User: Here is the target, a DUF6188 family protein from Rhodococcus fascians: MTGPLRALISRSVTAVDVGCTLVLRTSGGYEILVESTLSASGSETDELEGSRYEHASNPLNFVGRVIEQARVSDDGALRLMFNDGTTLVAPADPDYEAWTISGPGGAMVVSMPGGGLAIWD

And here is the starting minibinder: SITEEQLNAVKKSGDKRLDDFAEKPENKELVKEFRKVHDKIAKAKTDAELEAARKEIEAIGTDPKFAGLKDAPLLKTHSKLLFALFKKSLLNN

Backbone model:
């Protein structure tokens, strides 16, 4: 488990931005960017791009959840498990970068095409 | 740390993304502008050259000519990632 993944454990989600990509911001100044969901369905996500939900019933509203597990599977998928039992899974992409974790001090993990990782911690 | 091989892979994936998005005729000018910037990022030898490329990313992202192109925000996001990785490599030498 890399340093940036370990650092996410016990952090709470403080903001979610849903646009062309999914961005989660956490306590401690981390940012989780997910591109693979939009890349895998890219041209077909147009109906959802401008949709923002203000209420907690929004299925992408992670604000307030605490990350209890953060791991990368053998195939390169990022898996986050939250304190309410829900999960976020961002698969690797064979052609493009799929997800990125960024943090203070230049900490970064990038899911490279094919599922390998580029890591700065 | 990022390796030269990983930097080459990110540049290559960026070029593939640009090629794929240019298959839509409405994206051809947008892709042309981002390709120029991606090439500048990969060739940059100084922080000033990288900063100039970063400013070009922002200029493309706010250009009214590209307003309403649904793919522009995604290409901007990827270009910022490319910039960030090459900047980390330059600072670490």
């Amino acid at each position: 488990m890399t340093g940036p993944l370990r650092a996410l454990i016990s952090r709470s989600v403080t903001a979610v931005d849903v646009g062309c990509t999914l961005v989660l911001r956490t306590s401690g100044g981390y940012e989780i960017l997910v591109e693979s969901t939009l890349s895998a369905s890219g041209s077909e996500t147009d109906e959802l791009e401008g949709s923002r939900y203000e209420h907690a019933s929004n299925p992408l509203n992670f604000v307030g959840r605490v990350i209890e597990q953060a791991r990368v599977s053998d195939d390169g998928a990022l898996r986050l498990m939250f304190n309410d039992g829900t999960t976020l899974v961002a698969p690797a992409d064979p052609d493009y970068e799929a997800w990125t974790i960024s943090g203070p001090g230049g900490a970064m993990v990038v899911s490279m095409p094919g599922g390998g990782l580029a890591i700065w911690d | 740390s990022i390796t030269e091989e990983q930097l080459n892979a990110v540049k290559k994936s960026g070029d593939k993304r640009l090629d794929d998005f240019a298959e839509k005729p409405e994206n051809k000018e947008l892709v042309k502008e981002f390709r120029k910037v991606h090439d500048k990022i990969a060739k940059a030898k100084t922080d000033a050259e990288l900063e100039a490329a970063r400013k070009e990313i922002e200029a493309i992202g706010t250009d009214p000519k590209f307003a309403g192109l649904k793919d522009a925000p995604l290409l901007k996001t990827h270009s910022k990632l490319l910039f960030a990785l090459f900047k980390k490599s330059l600072l670490n030498n």

Where do they meet?

Advisor: The target offers strand residues including L33, M108, V110, M112 and L117 through W120, alongside loop residues C20, E35, D95, Y96 and E97. The binder uses its N-terminus and helices 1 and 4. Nothing here is measured experimentally; structures and binding effects alike are computational predictions.

User: The first candidate is Q6→E/K24→T/K88→L. Binder Q6 hydrogen-bonds to the target's L117 backbone and touches A118, while K24 has no steady partner. K88 hydrogen-bonds to the target's G106 backbone and lies against M108 and W120. Is binding lower or higher?

Advisor: Far lower, as predicted, and no reliable pose emerges. Glutamate and leucine side chains cannot donate hydrogen bonds, which may matter, but the changes cannot be separated here.

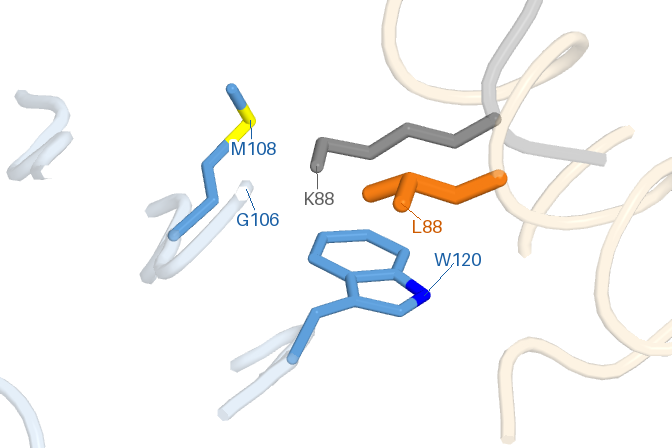
K88→L near target G106, M108 and W120, with the old side chain gray, the new one orange and target residues blue. Here and below, any dashes link polar atoms that lie close in one sampled model; the text goes by what most predictions agree on, which may be fewer bonds.

User: Can K88→V alone, at that same spot, be regarded as beneficial?

Advisor: No, it is predicted to be detrimental. Valine keeps only target W120, though binder L85 picks up M108. Lysine probably suits this spot because its long carbon chain packs while its amine reaches the backbone.

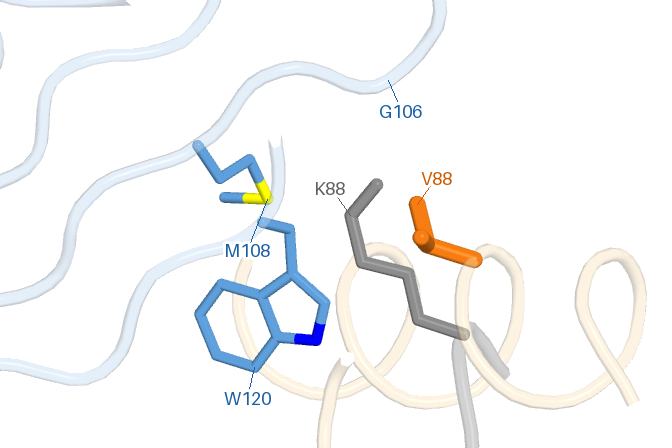
K88→V near target G106, M108 and W120.

User: Binder R17 forms a salt bridge with target E35 and touches Y96, L74 rests on target C20, and A84 grazes M108. Any benefit from R17→S/L74→F/A84→S?

Advisor: None; the set is a predicted liability. Serine 17 keeps target Y96 but loses the salt bridge, phenylalanine adds target T21, and serine 84 still only grazes M108. The lost charge pairing is a plausible cause.

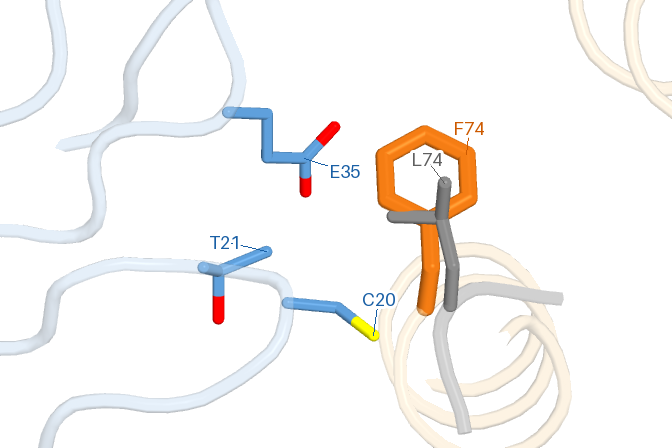
L74→F near target C20, T21 and E35.

User: How does R17→E/K88→L, replacing the partners of target E35 and G106, stack up against the best design so far?

Advisor: Far behind it in the predictions, with no dependable pose. Glutamate would face the target's acidic E35, so repulsion may compound the loss of lysine.

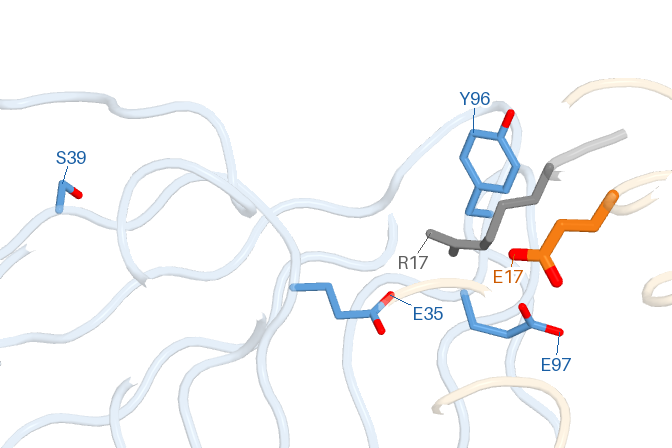
R17→E near target E35, S39, Y96 and E97.

User: Binder I2 sits against target W120, and A9 brushes M112. What happens to affinity with I2→Y/A9→F?

Advisor: Predicted affinity falls sharply, and the binder's placement becomes uncertain. The aromatic rings may be too bulky, though neither is tried alone.

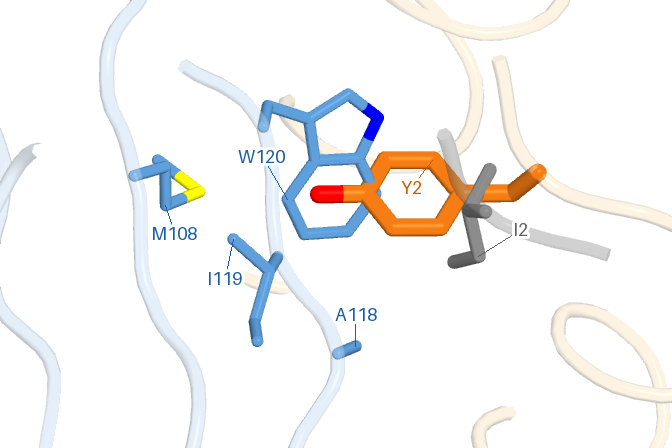
I2→Y, laid onto the earlier design's pose, near target M108, A118, I119 and W120.

User: Is binding lower or higher after I2→L/K70→Y/L81→Y? Binder I2 touches target W120, K70 has no regular partner, and L81 lies on target E97 and V110.

Advisor: Lower, by prediction. Leucine 2 touches target A118 and W120, tyrosine 70 finds no partner, and tyrosine 81 meets L33, E35 and T100 instead. Binder Q6 loses its backbone hydrogen bond, so the new packing may come at the expense of a polar anchor.

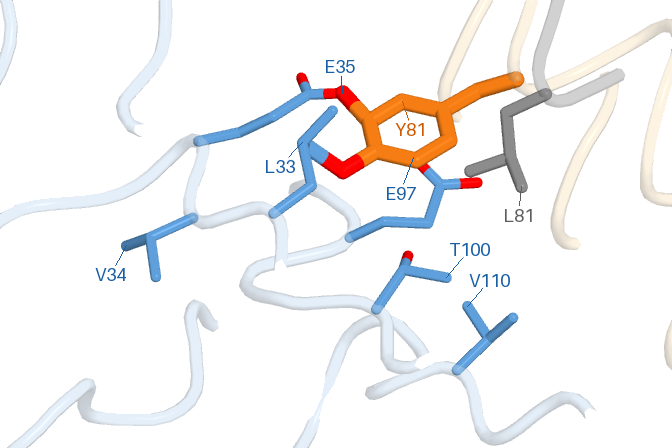
L81→Y near target L33, E35, E97, T100 and V110.

User: Can K24→H/K88→L be regarded as beneficial? Binder K24 has no lasting contact, while K88 meets target G106, M108 and W120.

Advisor: No, it is modelled as detrimental. Histidine stays out of contact. Leucine touches target G106 without hydrogen-bonding and leaves M108 and W120, while binder L85 gains M108. As with valine, hydrophobic packing seems a poor substitute for lysine.

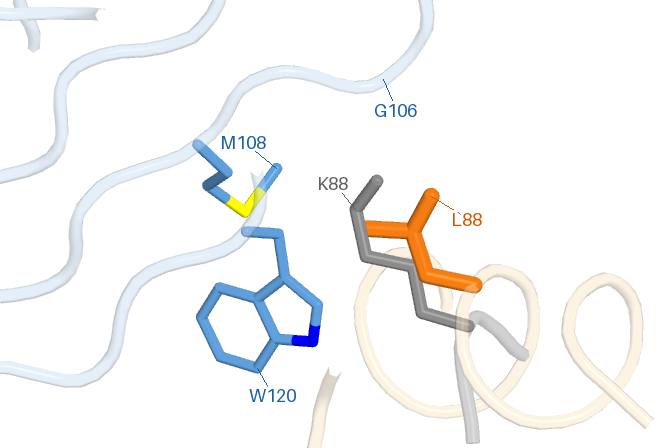
K88→L near target G106, M108 and W120.

User: Binder K16 leans on target D95. Any benefit from K16→I?

Advisor: No benefit and no harm is predicted. Isoleucine touches target Y96 instead, binder S13 hydrogen-bonds to the D95 backbone, and binder I2 reaches M112. These contacts may simply offset the lost one. The starting design remains the best so far.

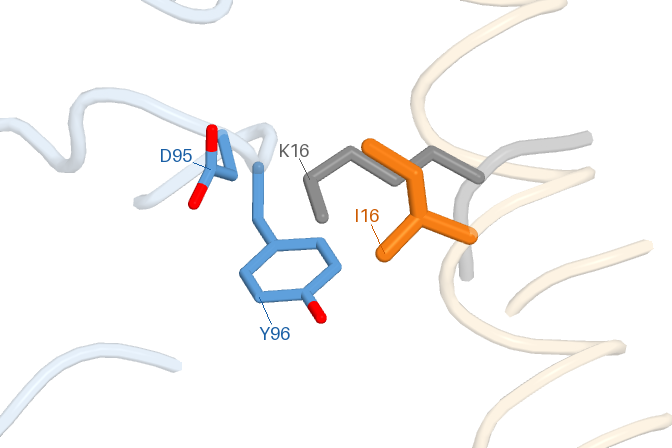
K16→I near target D95 and Y96.

User: Binder D20 hydrogen-bonds to target Y96. How does D20→E stack up?

Advisor: Ahead in predicted binding, so it becomes the best design so far. Glutamate keeps the bond, binder I2 gains target M112, and binder P73 leaves C20. The extra methylene may let the carboxylate reach the tyrosine more comfortably.

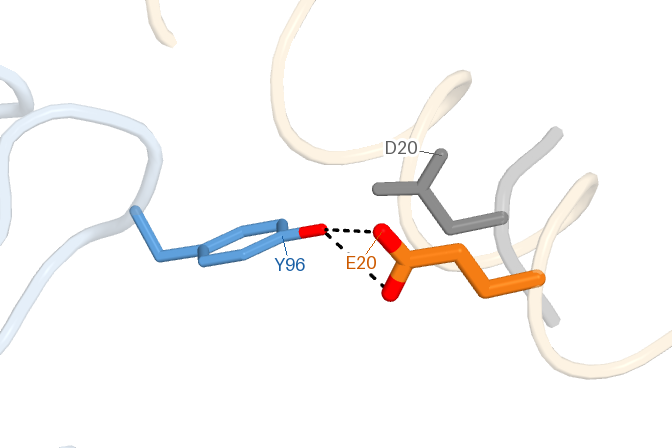
D20→E near target Y96.

User: With E20 carried forward, what happens to affinity with G14→A, at a helix 1 position without steady target contact?

Advisor: Predicted affinity holds steady, and the change is not kept. Alanine also has no partner, though binder K88 adds packing against target G106. Alanine generally favors helices, but no advantage shows here.

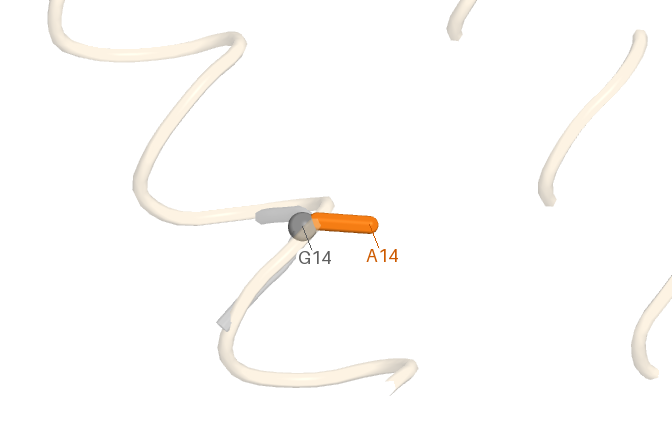
G14→A, with no target residue close enough to draw.

User: Binder Q6 now touches target M112 and bonds to the L117 backbone, while A42 has no steady partner. Is binding lower or higher after Q6→E/A42→E?

Advisor: Much lower in the model. Glutamate 6 touches only target A118, and glutamate 42 makes no contact. Binder S1 loses its backbone bond to target I119, and I2 loses M112 and A118, despite added packing from helix 4. Losing glutamine's amide donor probably loosens the whole N-terminus.

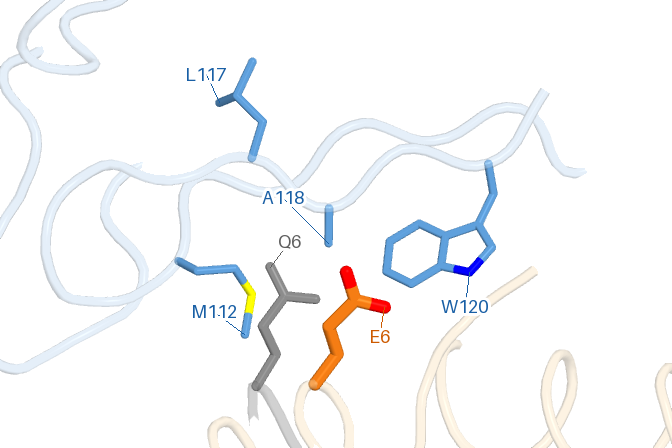
Q6→E near target M112, L117, A118 and W120.

User: Can A42→D/L74→K be regarded as beneficial? Of these binder residues, only L74 touches the target, at C20.

Advisor: No, it is predicted to be inconsequential and is not kept. Aspartate makes no contact, and lysine only skims C20, suggesting that this contact contributes little. Tolerating an acid at binder position 42 also points toward Q6→E as the previous candidate's problem.

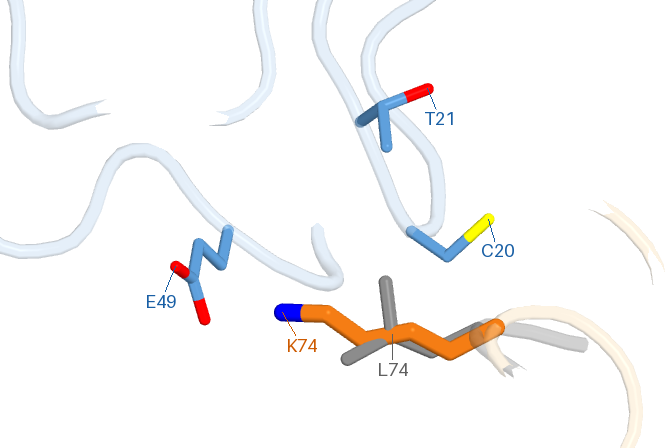
L74→K near target C20, T21 and E49.

User: Binder L85 nestles against target V110 and W120. Any benefit from L85→K?

Advisor: None; it is a computed liability. The pose shifts, with lysine forming salt bridges to target E35 and E97 and touching M108. Other contacts rearrange, and binder H78 loses a hydrogen bond to E35. The new charge pairs apparently cannot repay the lost hydrophobic fit.

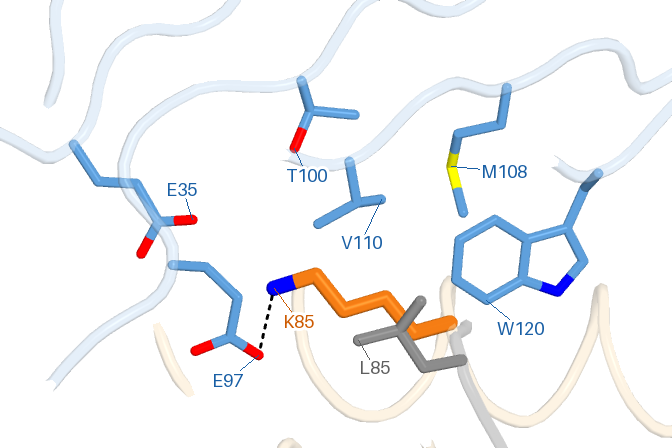
L85→K near target E35, E97, T100, M108, V110 and W120.

User: How does D19→N/F21→A/A84→T stack up? Binder D19 and F21 lack steady target contacts, and A84 grazes target M108.

Advisor: Ahead in the predictions, making it the best design so far. Threonine now packs against M108, while the other new residues stay out of contact. Its methyl group, which serine lacks, may help, but no candidate isolates that change.

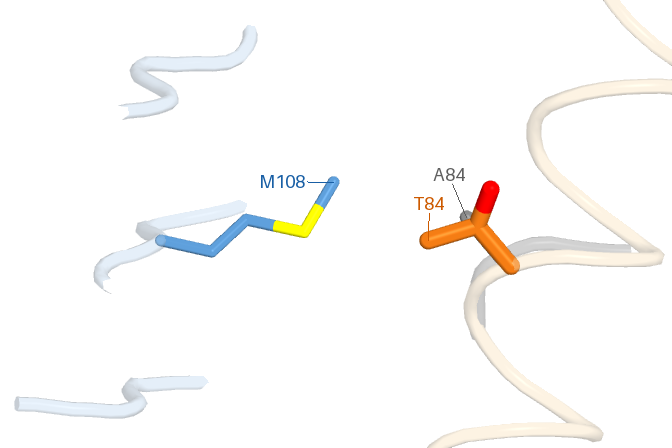
A84→T near target M108.

User: Keeping those changes, what happens to affinity with I2→V/A9→S/L74→F? Binder I2 touches target A118 and W120, A9 brushes P113, and L74 now only skims C20.

Advisor: Predicted affinity falls. Valine keeps only W120, serine grazes target E97, M112 and P113, and phenylalanine spreads over target C20, G50 and S51. Binder S1 and Q6 lose their bonds to the target backbone, which probably outweighs the added packing.

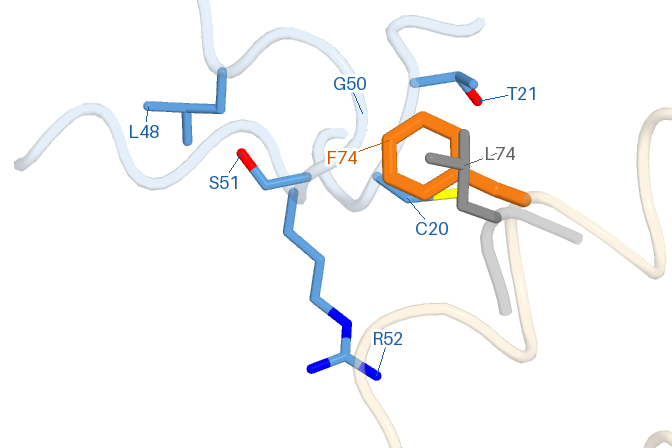
L74→F near target C20, T21, L48, G50, S51 and R52.

User: Neither binder E4 nor L82 steadily touches the target. Is binding lower or higher after E4→P/L82→I?

Advisor: Higher, as predicted, and this becomes the best design so far. Neither new residue makes contact, though binder H78 gains target Y96 and binder V10 leaves E97. The contacts do not clearly explain the gain; proline might steady the start of helix 1.

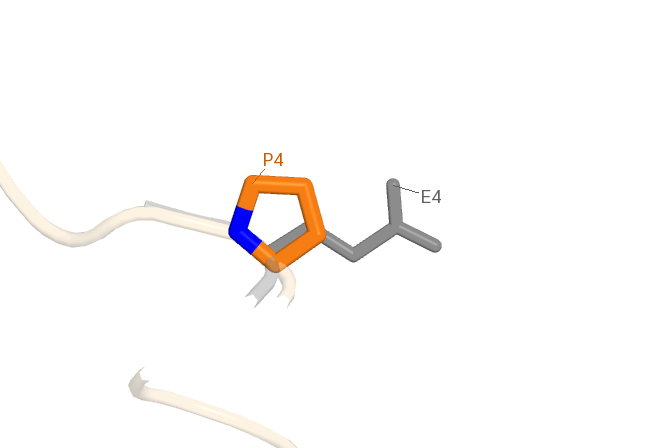
E4→P, with no target residue close enough to draw.

User: On that design, can L81→I/K88→D/N92→V be regarded as beneficial? Binder L81 touches target E97, K88 meets G106, M108 and W120, and N92 brushes W120.

Advisor: No, it is predicted to be severely detrimental. The pose shifts: isoleucine moves to target T100 and V110, aspartate only grazes W120, and valine loses contact. Binder R17 gains a salt bridge to target E97, but S1 loses its backbone bond. Short, acidic aspartate is a likely contributor, since it offers neither lysine's reach nor its donor.

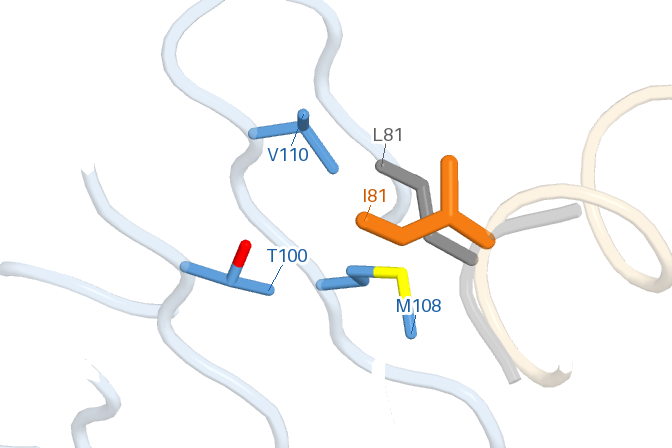
L81→I, with the old binder laid onto the new pose, near target T100, M108 and V110.

User: Which design comes out best overall?

Advisor: The one carrying E4→P/D19→N/D20→E/F21→A/L82→I/A84→T. Its predicted binding is far better than the starting design's, and its interface is modelled with confidence.

Its sequence is: SITPEQLNAVKKSGDKRLNEAAEKPENKELVKEFRKVHDKIAKAKTDAELEAARKEIEAIGTDPKFAGLKDAPLLKTHSKLIFTLFKKSLLNN

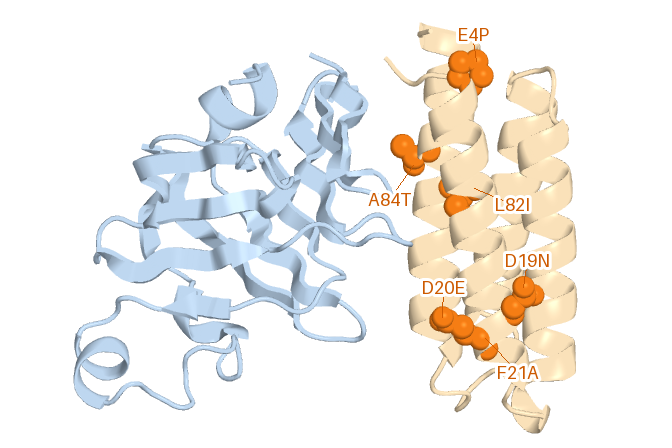
The whole final complex, with the target pale blue, the binder pale orange and side chains that differ from the start as orange spheres.

User: What does this target want from a binder?

Advisor: The predictions favor hydrogen bonds to the target's backbone, flanked by hydrophobic packing. Binder S1 pairs its backbone with target I119, Q6 offers an amide to L117, and K88 reaches G106 while lying along M108 and W120. Aliphatic I2 and L85 cover target W120 and its neighbors, with L81 against E97 and T84 against M108.

At the target's acidic loops, they favor a positive binder R17 opposite E35, hydrogen bonds from S13 and H78 to E97, and the longer acid E20 for Y96. Binder positions 14, 16 and 42 look tolerant, and position 74 accepts lysine.

They argue against shortening K88 or putting lysine in place of L85, each tried alone. From combined changes, and so less certainly, they also disfavor acids at binder positions 6 and 17, replacing I2 or L81, and phenylalanine at 9 or 74. Extra contacts do not appear to help when they come with the loss of the backbone hydrogen bonds.